User: The target is a DUF2750 domain-containing protein from Gammaproteobacteria, possibly one domain of it. Its site spans strands, a loop and a helical patch.

Target: MSPEDQKALSNLSAEERYDYLLDAIIKNEQVWTLQSVDGVVLMSSDRVECLPIWPHAELAKEWASGDWDDCYPASIDLDSWMSRWLPGMEEDGYSLAMFPSVNEEGIVMTPAELRDQLETED

Starting nanobody: QVQLQESGGGLVQAGGSLRLSCAASGSDGEILIAGWYRQAPGKQRELVAVISDASTYYADSVKGRFTISRDNAKNTVYLQMDSLRPEDTAVYYCNALIFTDSLSDYWGQGTQVTVSS

Structure prediction before any mutation:
Amino acid sequence: MSPEDQKALSNLSAEERYDYLLDAIIKNEQVWTLQSVDGVVLMSSDRVECLPIWPHAELAKEWASGDWDDCYPASIDLDSWMSRWLPGMEEDGYSLAMFPSVNEEGIVMTPAELRDQLETED
Amino acid sequence: QVQLQESGGGLVQAGGSLRLSCAASGSDGEILIAGWYRQAPGKQRELVAVISDASTYYADSVKGRFTISRDNAKNTVYLQMDSLRPEDTAVYYCNALIFTDSLSDYWGQGTQVTVSS
Repeated sequence: MSPEDQKALSNLSAEERYDYLLDAIIKNEQVWTLQSVDGVVLMSSDRVECLPIWPHAELAKEWASGDWDDCYPASIDLDSWMSRWLPGMEEDGYSLAMFPSVNEEGIVMTPAELRDQLETED
Repeated sequence: QVQLQESGGGLVQAGGSLRLSCAASGSDGEILIAGWYRQAPGKQRELVAVISDASTYYADSVKGRFTISRDNAKNTVYLQMDSLRPEDTAVYYCNALIFTDSLSDYWGQGTQVTVSS
């Protein structure tokens, strides 16, 4: 994506980023996470451990440019997301941070809530 | 218990090739994300390559020379290393996030790669 598009998306409100992310996951049939030298990146939000996710690799990389600058984007196919990741995260008690940006945190939801949204939007 | 078993390391001359393998055994779990990492003596561990369902990532130092791949039927991840350089000398570790009912992260024991000049 162009740098102009990347900046515009990062400046959206949390609700606008959430809506964009849901549409992008369905349209592109994938979601982006980050990997570090210690495995998948997890963050704390409101005292809950969350997996941050993004609609595009460039946005995940942009978010990582600060304290996480040694991290790398990794995509997950929608089929694997729905049948493996969300159930596994639900079992482990993790939540999701929906498209956090450098300027603002993302909406937090449970794996069950996101599964319901993705099934409804499809 | 799940175990990751690396193989394929060894001694090779600069410019040569090696293929590392990492097989998950001991459960019916499925690899979701896997990666190869390396640690040279006195250095911190660094990420070499990552593979997920549809994407790969490579460190700049290996881009164009190394290829990560996977065989889901064998629950195995590979690292094809071409055009090897002495700077690639390190212990190479496999890491995988594996799904059973939950998500669990596993590390292999490491395999030595030594590239002579």

Model: Every gain, loss or lack of change here, like every structure, is computed rather than measured. Numbering is sequential along each chain, and mutations are always the binder's.

User: In CDR3, F99 rests against target R84 and G88. What does F99Q do?

Model: It is predicted to impair binding severely. No reliable pose emerges, suggesting glutamine cannot replace the ring's packing on the helix.

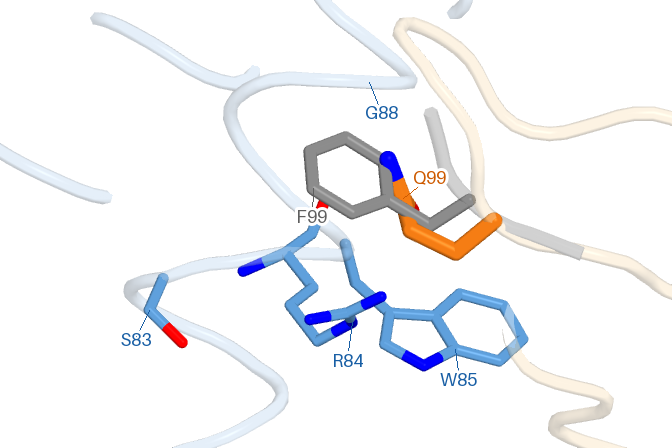
F99Q, with the old side chain gray, the new orange, and target R84, W85 and G88 blue. Only one of the repeated predictions is pictured each time, with dashes for its possible hydrogen bonds; the text follows the consensus of the predictions, so the two can differ.

User: S52N with D101N? CDR2's S52 hydrogen-bonds to target S75's backbone; CDR3's D101 grazes the helix.

Model: The design underperforms in silico. Both keep those contacts, but binder D53 and S55 lose some, perhaps because asparagine crowds CDR2.

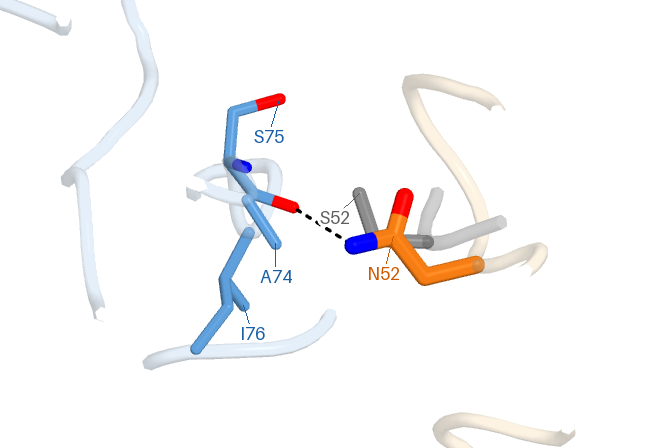
S52N beside target A74, S75 and I76.

User: S52N with D53K? Binder D53 hydrogen-bonds to target S80 and D77's backbone.

Model: A much weaker binder is expected. It has no dependable placement, although lysine might seem to complement acidic D77.

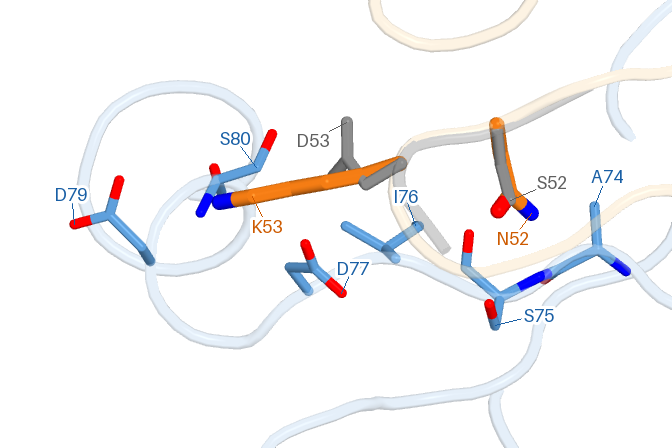
S52N and D53K near target S75, D77 and S80.

User: What about D53Q with F99W, changing those contacts with target D77 and the helix?

Model: The pair is predicted to be strongly deleterious. The pose is uncertain, and either larger side chain could be responsible.

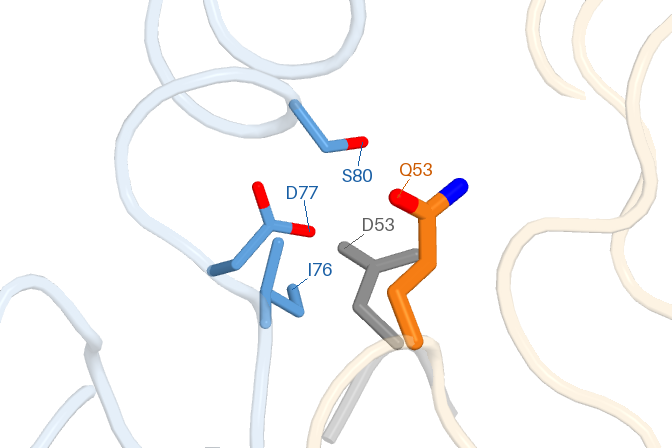
D53Q near target I76, D77 and S80.

User: Binder S55 touches target W32 and hydrogen-bonds to S75. And S55G?

Model: It underperforms badly in silico. No convincing complex forms, plausibly because glycine removes the hydroxyl and loosens CDR2.

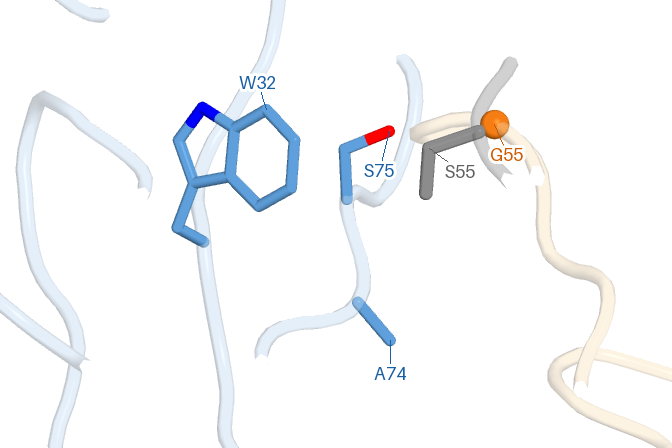
S55G beside target W32 and S75.

User: S52H with D105E? S52 bonds to target S75, while CDR3's D105 only brushes target D38.

Model: Predicted binding is greatly impaired. The pose is unresolved; histidine may be too bulky beside the strand, though its effect isn't isolated.

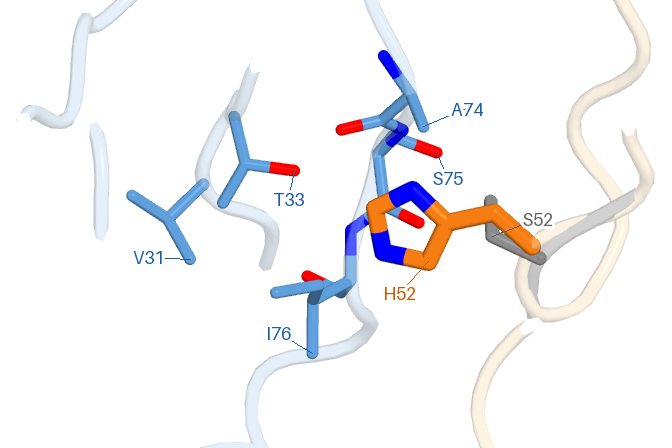
S52H near target T33, A74 and S75.

User: S55W with S102Q? These serines touch target W32 and E91, respectively.

Model: This is expected to be a far weaker binder. Without a trustworthy pose, losing S55's hydroxyl is only a possible cause.

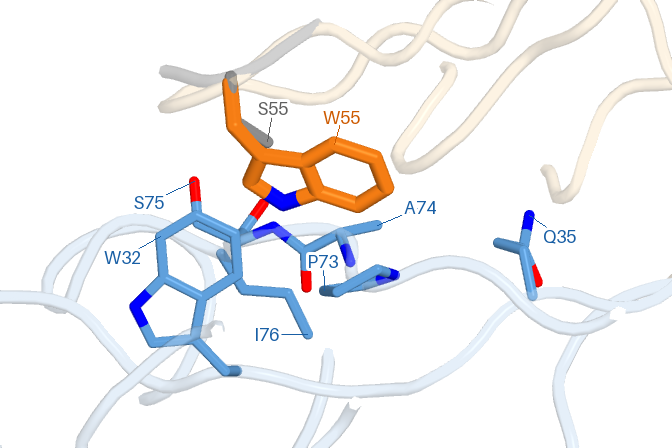
S55W near target W32, P73 and S75.

User: In CDR1, E30 packs against target R84 and forms a salt bridge with it. What about E30D?

Model: The modelled interface deteriorates sharply. The bridge survives, but that packing goes, as do CDR3 contacts with target G88 and E91. Glutamate's reach probably matters alongside its charge.

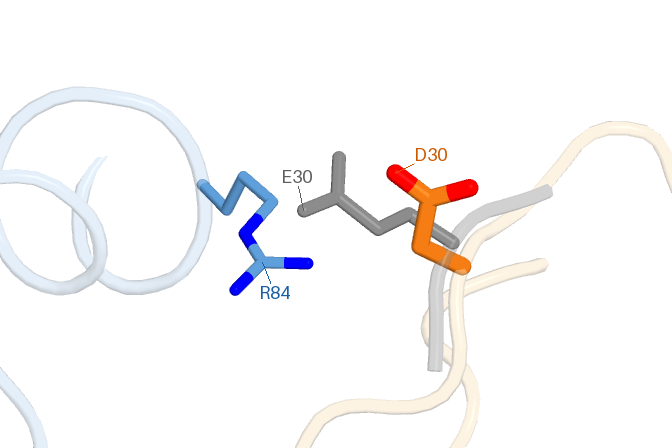
E30D beside target R84.

User: CDR3's L97 leans on target W85. How does L97Y fare?

Model: It underperforms in silico. Tyrosine keeps W85, reaches target G39 and bonds to V40's backbone, but binder D53 loses target S80 and binder F99 loses target G88. The larger ring may shift the binder.

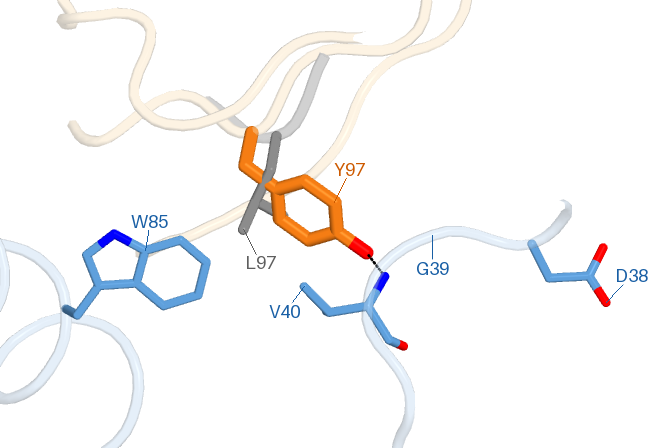
L97Y among target G39, V40 and W85.

User: I33T with F99W? CDR1's I33 contacts target Q35 and W85, and F99 lies on the helix.

Model: Together they are predicted to be highly deleterious. No pose is credible; reduced hydrophobic packing at 33 or excess bulk at 99 could explain it.

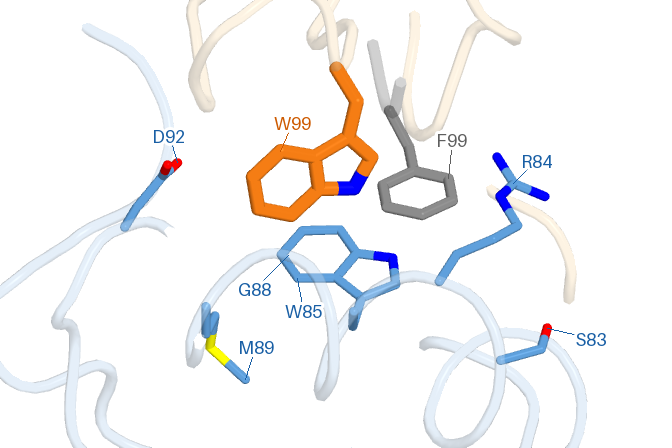
F99W near target R84, W85 and G88.

User: And D105Q alone, where aspartate skims target D38?

Model: It is predicted to improve binding and becomes the running best. Glutamine hydrogen-bonds to the backbones of target D38 and V40 and packs against G39. A longer, neutral hydrogen-bond donor probably suits this acidic loop.

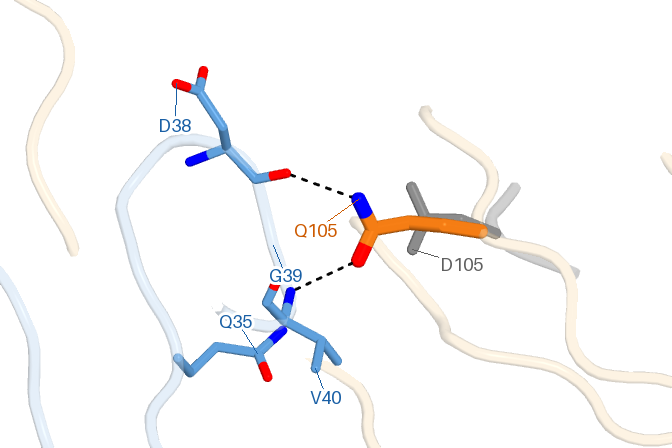
D105Q beside target D38, G39 and V40.

User: On that background, L32D with S55N? L32 touches target R84 and W85; S55 meets target W32 and S75.

Model: The modelled interface deteriorates greatly. D32 gains a salt bridge to R84, but N55 loses the bond to S75's backbone and CDR3 sheds helix contacts. The new charge pair apparently cannot compensate.

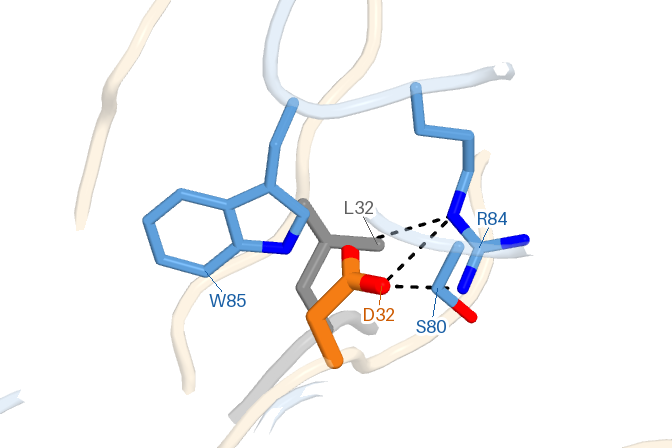
L32D near target R84 and W85.

User: I33L with A54S? I33 now rests on target W85, and A54 hardly reaches target S75 and D77.

Model: This outperforms the running best in silico, and both mutations carry forward. L33 contacts target Q35, V40 and W85, while S54 hydrogen-bonds to S75 and D77. Better hydrophobic fit, added polar bonds or both may be responsible.

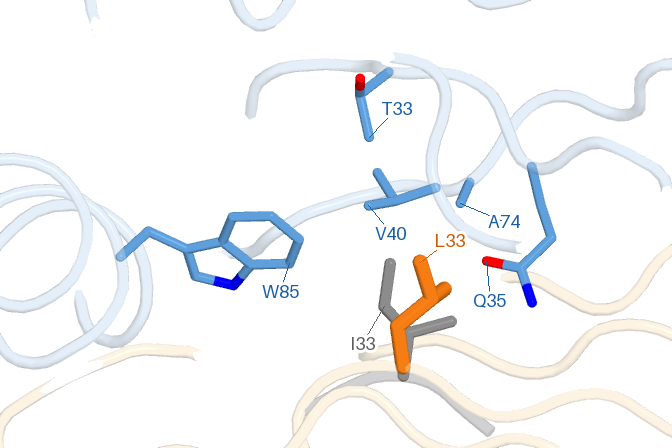
I33L among target Q35, V40 and W85.

User: L32K with D53Y? L32 lies against target R84 and W85, and D53 runs along target S75 to D77.

Model: Binding is expected to be much weaker. The binder cannot be placed reliably; lysine may repel R84, or tyrosine may disrupt the strand contacts.

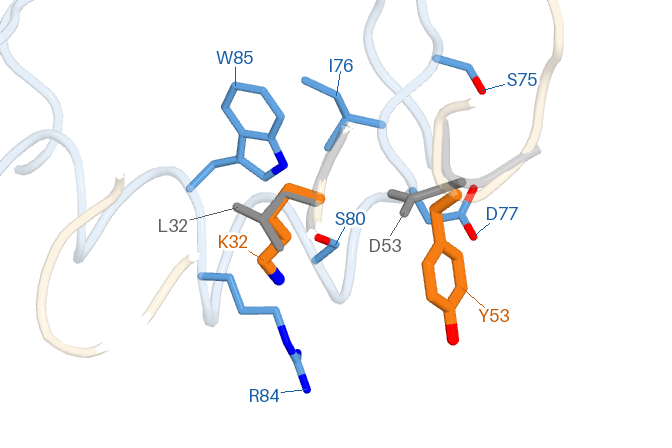
L32K and D53Y near target D77, R84 and W85.

User: S55D with S102T? S55 still bonds to target S75, and S102 touches target E91.

Model: They are predicted to impair binding. T102 adds target D92, but D55 nearly disengages from target W32 and S75, probably the costlier change.

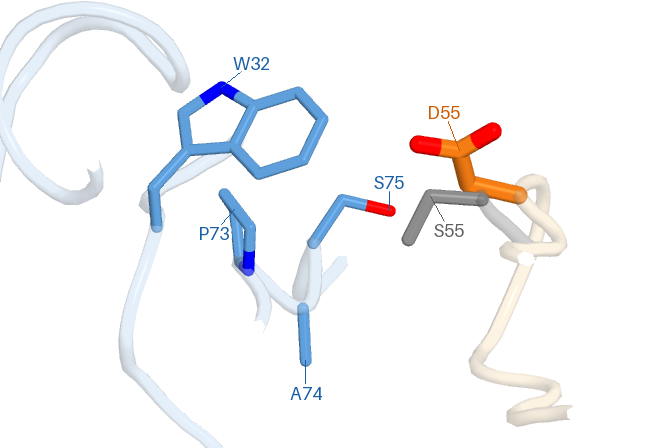
S55D beside target W32 and S75.

User: Y57N with D101R? CDR2's Y57 covers target W32, Y72 and P73; D101 sits near the similarly charged target E91.

Model: The pair is predicted to be roughly neutral and isn't kept. N57 retains Y72 and bonds to P73's backbone, while R101 makes little contact. Relieved repulsion might offset hydrogen bonds lost elsewhere.

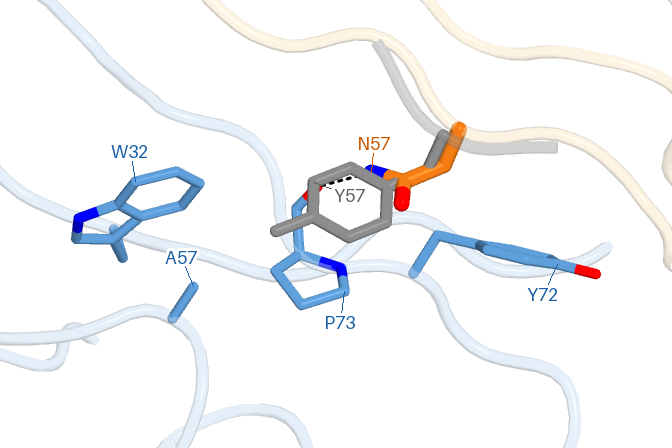
Y57N near target W32, Y72 and P73.

User: S52G with Y57A? S52 now touches target A74 and bonds to S75, and Y57 covers that same aromatic patch.

Model: The modelled interface improves, making this the running best. G52 scarcely touches the strand, A57 keeps only target Y72, and binder N95 gains a bond to target Q35. The contacts don't readily explain the gain; smaller residues may let CDR2 settle better.

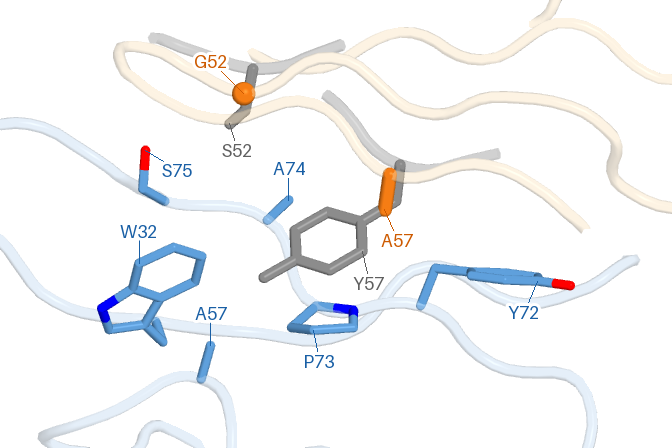
S52G and Y57A near target W32, Y72 and S75.

User: V50W with S102N? CDR2's V50 contacts target Q35 and Y72, and S102 meets target E91.

Model: The design underperforms heavily in silico. N102 keeps E91, but W50 loses Y72, and binder framework residues Y37 and L47 lose Q35. Tryptophan may wedge the surfaces apart.

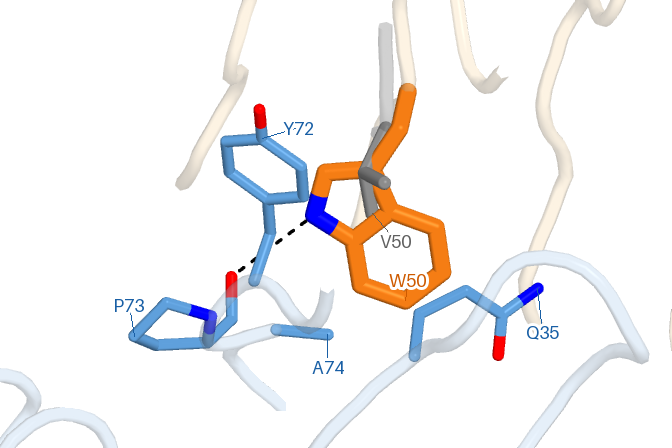
V50W beside target Q35 and Y72.

User: Which design is best overall?

Model: The one carrying I33L, S52G, A54S, Y57A and D105Q. It is expected to be a far stronger binder than the start, with a confidently modelled interface.

Sequence: QVQLQESGGGLVQAGGSLRLSCAASGSDGEILLAGWYRQAPGKQRELVAVIGDSSTAYADSVKGRFTISRDNAKNTVYLQMDSLRPEDTAVYYCNALIFTDSLSQYWGQGTQVTVSS

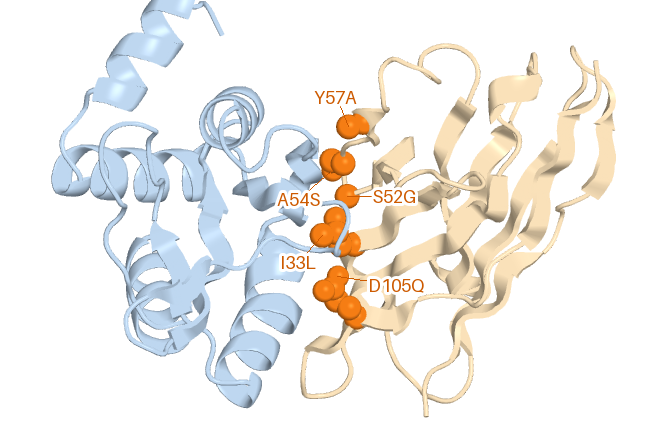
The final complex, target pale blue and binder pale orange, with mutated side chains as orange spheres.

User: What does this target want from a binder?

Model: The predictions favor hydrophobic L32, L33 and L97 around target W85, F99 against the helix, and a long acidic E30 reaching target R84. Along target Y72 to D77, they favor a compact CDR2, with D53, S54 and S55 supplying hydrogen bonds and small residues at 50, 52 and 57. The target's S36 to V40 loop suits binder Y37, R45 in a salt bridge with target D38, and neutral Q105 bonding to backbone.

They disfavor shortening binder E30, replacing F99 or S55, and tyrosine at 97. Charge at 32, replacing D53, and bulk at 50 or 52 also look unfavorable, though that evidence comes only from paired mutations.